The target was the DUF3253 domain-containing protein from Labrys.

Target sequence: MVDKDILEQTALRLITALPVGKTLAPADIAQEIAGKASDQWGPLMQPLRRVAVRLAKEGRLVIYRKGQPADPDDFKGVYRLGPVRMD

Starting nanobody sequence: EVQLQASGGGFVQPGGSLRLSCAASGSISRFFAMGWFRQAPGKEREFVSAIQTDDDGKSYYADSVKGRFTISRDNSKNTVYLQMNSLRAEDTATYYCAPPTGSIRSTKYAYWGQGTQVTVSS

Predicted structure:
């Protein structure tokens, strides 16, 4: 059972530790918390998406689709997370 | 969660100066950057300047303001500043501070609060 505060803290910690120019798959965050077994990290994916949307609206991370920032209120499919792009 | 208040606008003659402040109710170091944006009546949103609020402190400027405007921050006061010198009529706009929500220069998805009016006229 995973608190949304732990999801948020883990996401921001891992994003802050990213090498320059890199992004993070949401599954990497879920696996960091719950380990590599998909039946353990899989259930975290939907709550994590909700946390990521909230953080993106607050300007604390960016949701990326196909290498481009996405609208946190209107995106579908595979996404990645990362810092604000400085370019 | 964090509230941002832009202030310091006013009426000034061309060539004059103003200093804008963006006071945050919480730590600005929790963002990657803080930005200044502006919008004149009937015009599109425009990036003005941004500063990284982490340890690097790098600053970014629109071409139209380079050499005239200086962005700065004081993380201990949770405040970002925009020193505007050599003001021109075309700088007339409402100025907003906000954390960028995509790339640092983008106005897309930016979360704008109240702004402060800058009017440059003789």

Every structure and outcome here reflects a computed prediction of the interface, and none was measured in a lab.

The first mutant changed Ile104 to Asp in the binder's CDR3. Ile104 lay against target Met86 and shared a backbone hydrogen bond with target Arg85. In this mutant, predicted binding was weaker than in the parent (the best design so far, here the starting nanobody). No reliable binding position emerged, probably because a short, charged side chain was a poor partner for the nonpolar methionine.

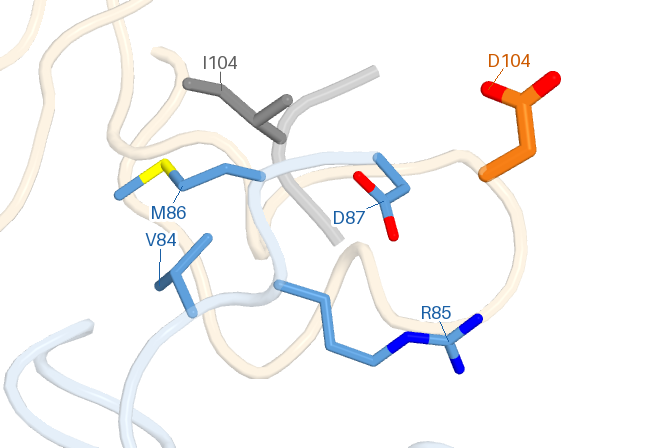
Ile104 to Asp, overlaid on the parent's pose, with the old side chain gray, the new one orange and target Val84, Arg85, Met86 and Asp87 blue. The close-ups each come from a single predicted structure, whose polar contacts are dashed; the text follows the consensus of the predictions, so the two can differ.

The next mutant changed Pro100 to Gly, at a CDR3 position that only grazed target Gly59 and Val84. The replacement seemed to diminish predicted affinity, and the binder could not be placed with confidence. Such faint contacts hardly explained the loss, so the rigid proline may have helped by holding the loop in shape.

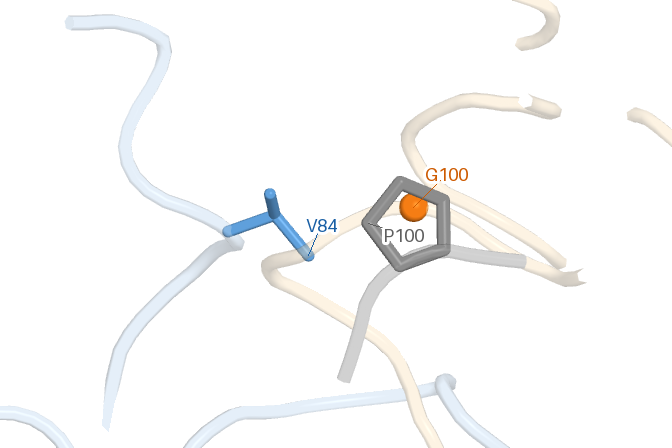
Pro100 to Gly, overlaid on the parent's pose, beside target Val84.

Asp54 to Asn in CDR2 was combined with Tyr109 to Ser in CDR3. Asp54 had no lasting contact with the target, while Tyr109 rested on the target loop of Ala70, Asp71 and Pro72. This mutant was predicted to bind far more strongly than the parent, and it became the new parent.

Neither new residue held a contact, but the interface shifted elsewhere. In CDR1, Arg30 gained packing and a salt bridge with target Glu58, and Phe32 gained a backbone hydrogen bond to the same residue. Binder Phe32, Gln52 and Pro99 lost their packing against target Pro83, Met86 and Gly59, respectively. The closer hold on Glu58 may have driven the gain, though neither replacement was tested alone and neither could be given the credit.

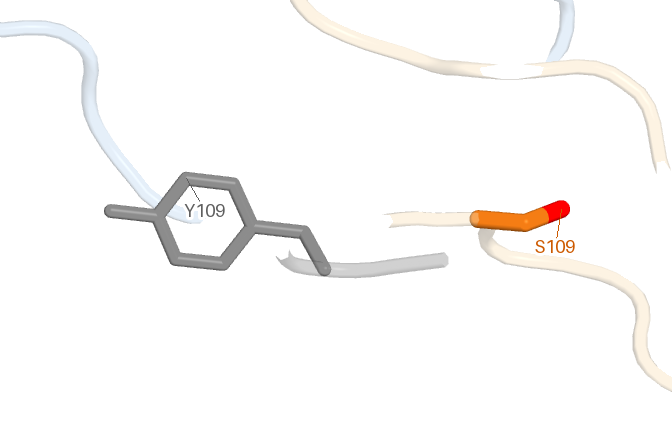
Tyr109 to Ser, with the earlier binder overlaid on the new pose and no target residue near enough to draw.

In CDR1, Phe31, which by now lay against target Glu58, was changed to Ile. After this replacement, the binder showed a large loss in computed affinity relative to the parent. Its position on the target became uncertain. Isoleucine branches close to the backbone and has no flat ring, so it may have fitted poorly between the CDR1 residues that held Glu58.

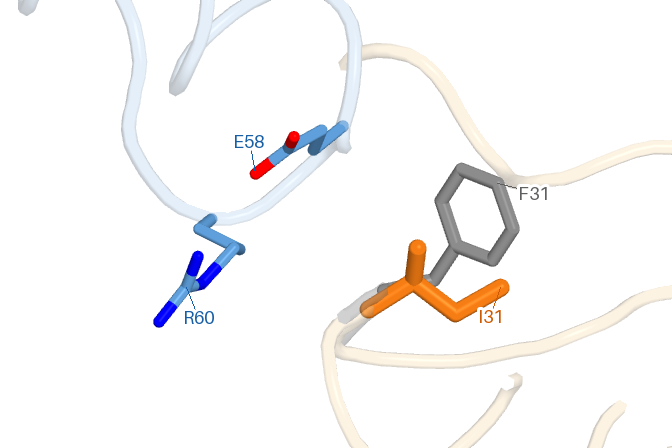
Phe31 to Ile, overlaid on the parent's pose, with target Glu58 and Arg60.

Another mutant changed Phe31 to Leu, again replacing the ring that met target Glu58. The modelled association with the target was weaker than in the parent. Leu31 still touched Glu58, but binder Arg30 lost its packing and salt bridge there and sat near the like charge of target Arg60. The backbone hydrogen bond from binder Phe32 also disappeared. Together, the Ile and Leu mutants suggested that the aromatic ring positioned its neighbours in a way that these aliphatic side chains could not.

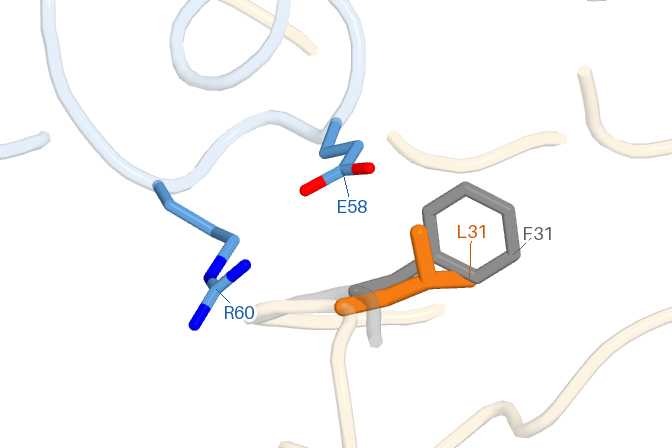
Phe31 to Leu, with target Glu58 and Arg60.

In CDR3, Ser103, which leaned on target Arg85, was changed to Gly. The replacement appeared to enhance predicted affinity and was carried forward. Gly103 only brushed target Val84 and Arg85, and binder Gly102 lost its backbone hydrogen bond to Arg85, so the contacts did not account for the gain. Glycine may have allowed a backbone shape that suited the rest of the loop.

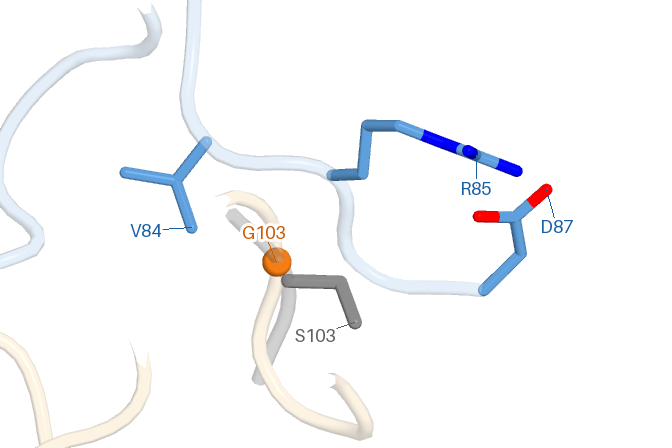
Ser103 to Gly, with target Val84, Arg85 and Asp87.

A double mutant then changed Gly102 to Leu and Gly103 to Ile. Both glycines lightly touched target Arg85, with Gly102 also near target Val62 and Gly103 near target Val84. The mutant was predicted to bind far less strongly than the parent. It had no dependable bound arrangement. The bulky side chains probably crowded or stiffened the loop, although this mutant could not separate their effects.

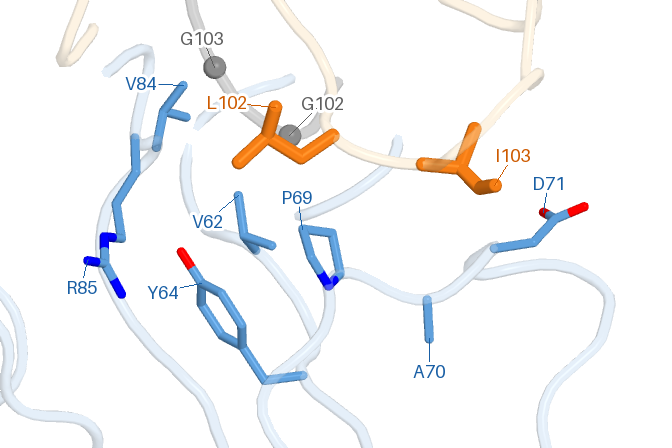
Gly102 to Leu and Gly103 to Ile, with target Val62, Tyr64, Pro69, Ala70, Asp71, Val84 and Arg85.

Further along CDR3, Tyr111, which lay against target Lys57, was changed to Ser. After the replacement, the binder showed a loss in expected affinity relative to the parent. Ser111 made no persistent contact. An aromatic ring can cover the long hydrocarbon stem of a lysine, and serine was probably too short to do so.

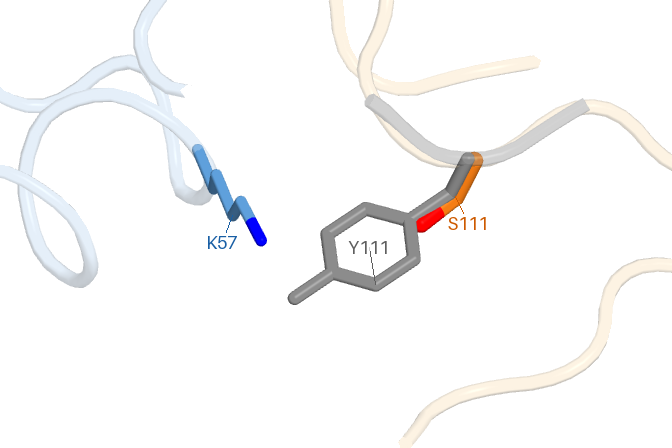
Tyr111 to Ser, with target Lys57.

The next mutant changed Ile104 to Met, at the position that touched target Met86 and hydrogen-bonded to the backbone of target Arg85. Its predicted hold on the target was weaker than the parent's. Met104 kept both interactions, so no lost contact explained the result. The compact, branched isoleucine may have fitted more snugly than the flexible methionine.

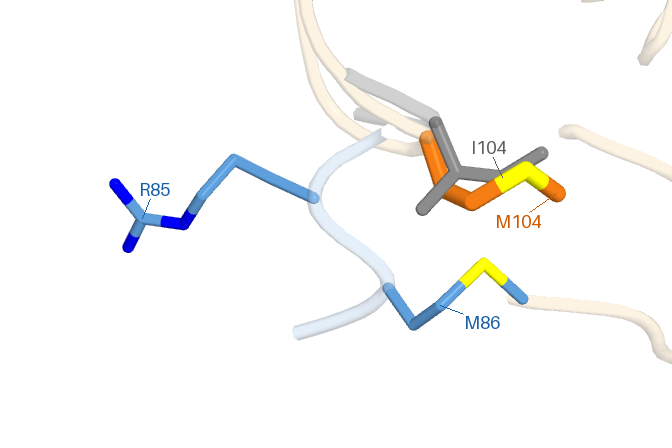
Ile104 to Met, with target Arg85 and Met86.

Thr101, a CDR3 residue in contact with target Lys57, was changed to Trp. The replacement seemed to raise computed affinity, and this mutant became the parent. Trp101 lay across target Ala70, Asp71 and Pro72, the patch that binder Tyr109 had covered in the starting design. Aromatic rings stack well on proline and on peptide backbone, and the indole probably helped by reclaiming this surface while CDR1 kept its hold on target Glu58.

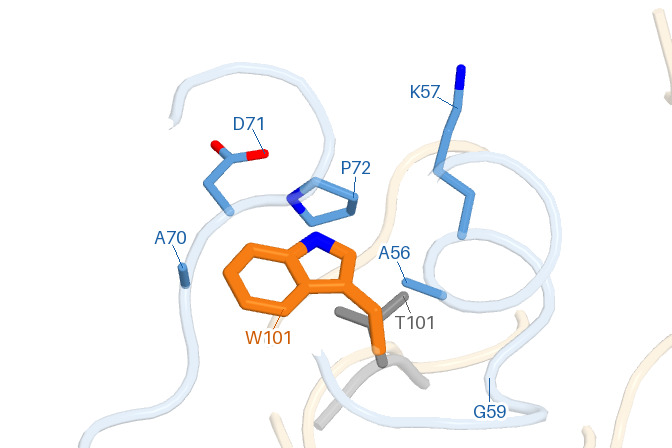
Thr101 to Trp, with target Ala56, Lys57, Gly59, Ala70, Asp71 and Pro72.

Ile104 to Met was then paired with Tyr111 to Leu. In the parent, Ile104 engaged target Arg85 and Met86, and Tyr111 met target Lys57. The double mutant was modelled as binding less strongly than the parent. Met104 again preserved the backbone hydrogen bond and the packing, while Leu111 had no stable contact. Methionine had already been unfavorable alone, so the cost of leucine was unclear, but like serine it failed to keep the contact with Lys57.

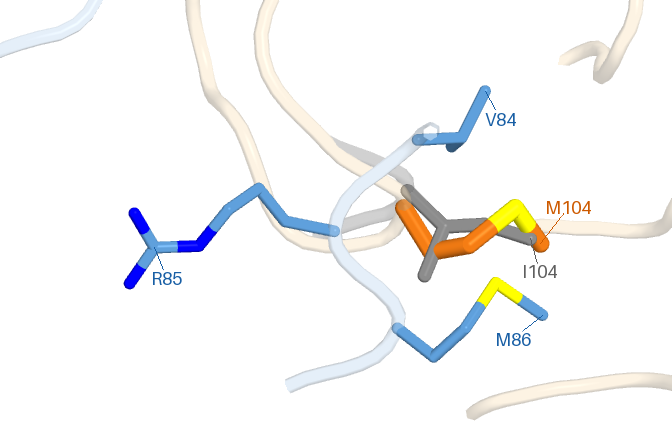
Ile104 to Met in the double mutant, with target Val84, Arg85 and Met86.

In CDR1, Arg30, the salt bridge partner of target Glu58, was changed to Gln. After this replacement, predicted affinity was about level with that of the parent, which was retained. Gln30 only skimmed target Glu58 and Arg60. The salt bridge therefore seemed to add little on balance, perhaps because attraction to Glu58 was offset by the positive charge of Arg60 nearby.

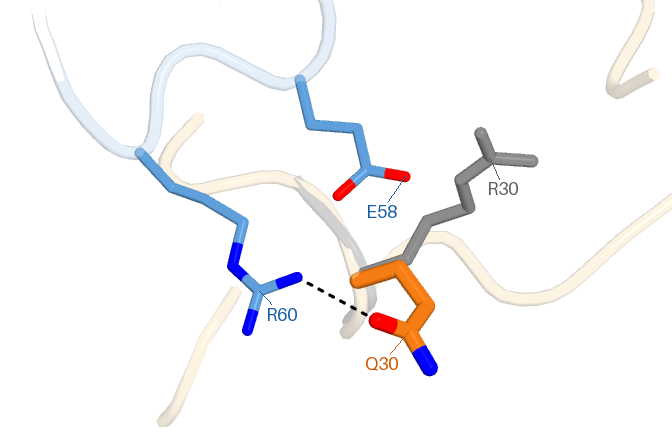
Arg30 to Gln, with target Glu58 and Arg60.

Another mutant changed Gly103 to Val, where the parent's glycine made only glancing contact with target Val62 and Arg85. Computed binding was far weaker than in the parent. Yet Val103 packed against target Pro69 and Arg85, and binder Gly102 regained its backbone hydrogen bond to Arg85. The added contacts did not explain the loss, which may have come from strain as a branched residue restricted the loop's backbone.

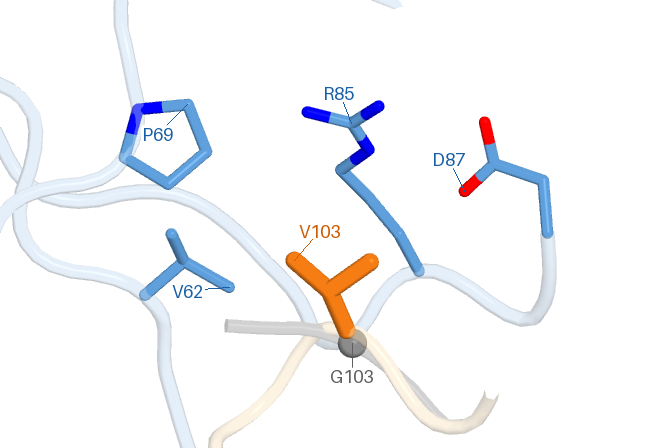
Gly103 to Val, with target Val62, Pro69, Arg85 and Asp87.

Ala110, another CDR3 residue resting on target Lys57, was changed to Pro. The replacement appeared to diminish predicted affinity sharply, and no trustworthy placement of the binder was found. Proline constrains the backbone and lacks an amide hydrogen, so it may have distorted the stretch that presented binder residues 110 and 111 to the lysine.

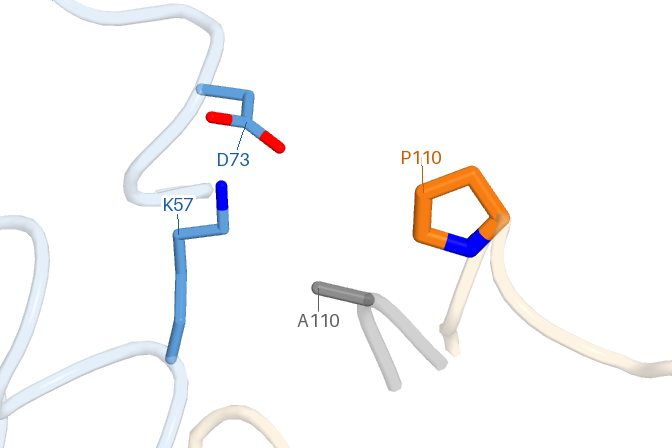
Ala110 to Pro, overlaid on the parent's pose, with target Lys57 and Asp73.

Gly103 to Ile was next tested alone, at the glycine that grazed target Val62 and Arg85. This mutant was expected to bind less strongly than the parent. Like valine, Ile103 met target Pro69 and Arg85 and restored the backbone hydrogen bond of binder Gly102, while binder Trp101 lost its packing against target Ala70. Serine, valine and isoleucine had all fared worse than glycine, which pointed to a need for backbone freedom. Size alone was an unlikely cause, since isoleucine cost less than the smaller valine.

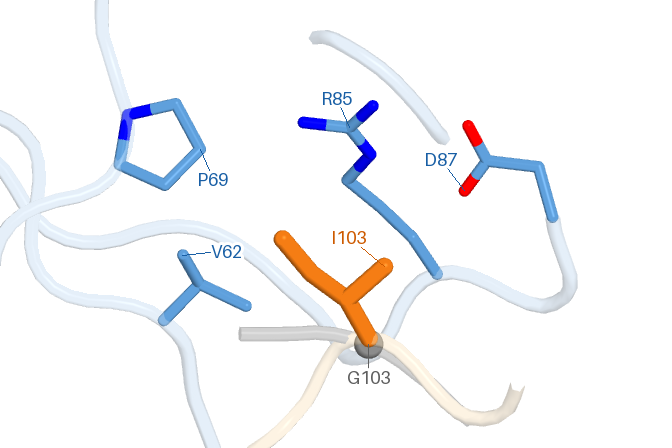
Gly103 to Ile, with target Val62, Pro69, Arg85 and Asp87.

Phe32 to Asp in CDR1 was combined with Gly102 to Phe in CDR3. Phe32 had a backbone hydrogen bond to target Glu58 and nestled among target Gly59, Arg60, Val84 and Met86, while Gly102 lightly touched target Val62, Pro69 and Arg85. After these replacements, the binder showed a large loss in predicted affinity relative to the parent. It had no well-defined position on the target. Aspartate may have spoiled a largely nonpolar contact and phenylalanine may have crowded CDR3, but neither effect was isolated.

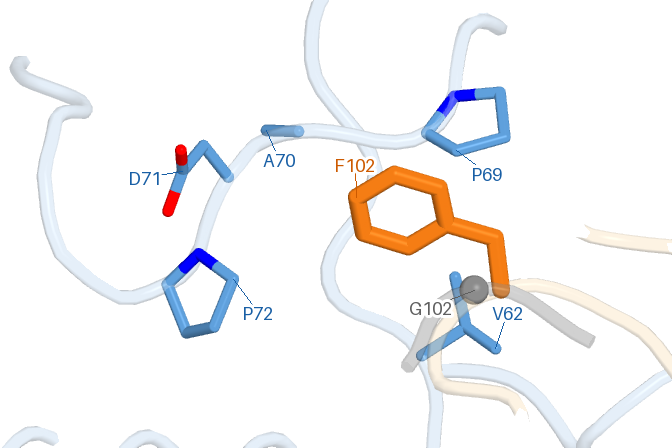
Gly102 to Phe in the double mutant, with target Val62, Pro69, Ala70, Asp71 and Pro72.

The best design overall carried Asp54 to Asn, Thr101 to Trp, Ser103 to Gly and Tyr109 to Ser. It was predicted to bind far more strongly than the starting nanobody, with a confidently modelled interface.

Final nanobody sequence: EVQLQASGGGFVQPGGSLRLSCAASGSISRFFAMGWFRQAPGKEREFVSAIQTNDDGKSYYADSVKGRFTISRDNSKNTVYLQMNSLRAEDTATYYCAPPWGGIRSTKSAYWGQGTQVTVSS

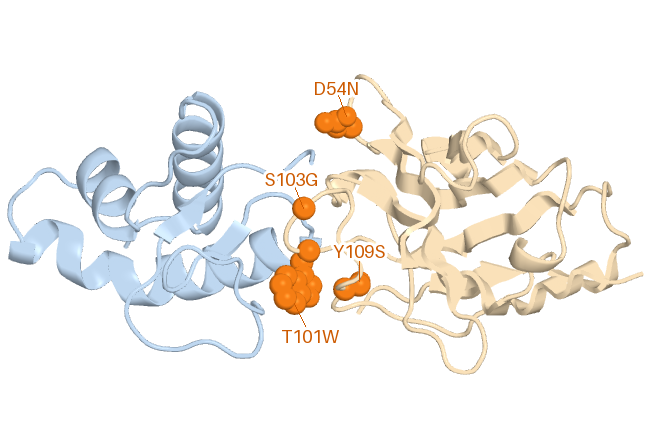
The whole final complex, with the target pale blue, the binder pale orange and the side chains that differ from the start as orange spheres.

Against this target, the predictions favored aromatic side chains at several binder positions. In CDR1, Phe31 lay on target Glu58, and Phe32 hydrogen-bonded to that residue's backbone while its ring reached target Val84 and Met86. In CDR3, Trp101 covered the target loop from Ala70 to Pro72, and Tyr111 joined Ala110 against target Lys57. Binder position 104, which held target Arg85 and Met86, did better with isoleucine than with methionine or aspartate. Binder Arg105 touched target Asp87 but was never varied, and position 30 accepted glutamine in place of arginine.

The predictions also favored a CDR3 with proline at 100 and glycine at 103, and, less certainly, glycine at 102, which was changed only in double mutants. Asn54 and Ser109 were supported only as a pair. The replacements to avoid in the binder were aliphatic residues at 31, loss of the ring at 111, proline at 110, aspartate at 32 together with phenylalanine at 102, and branched side chains at 103, even where these added contacts.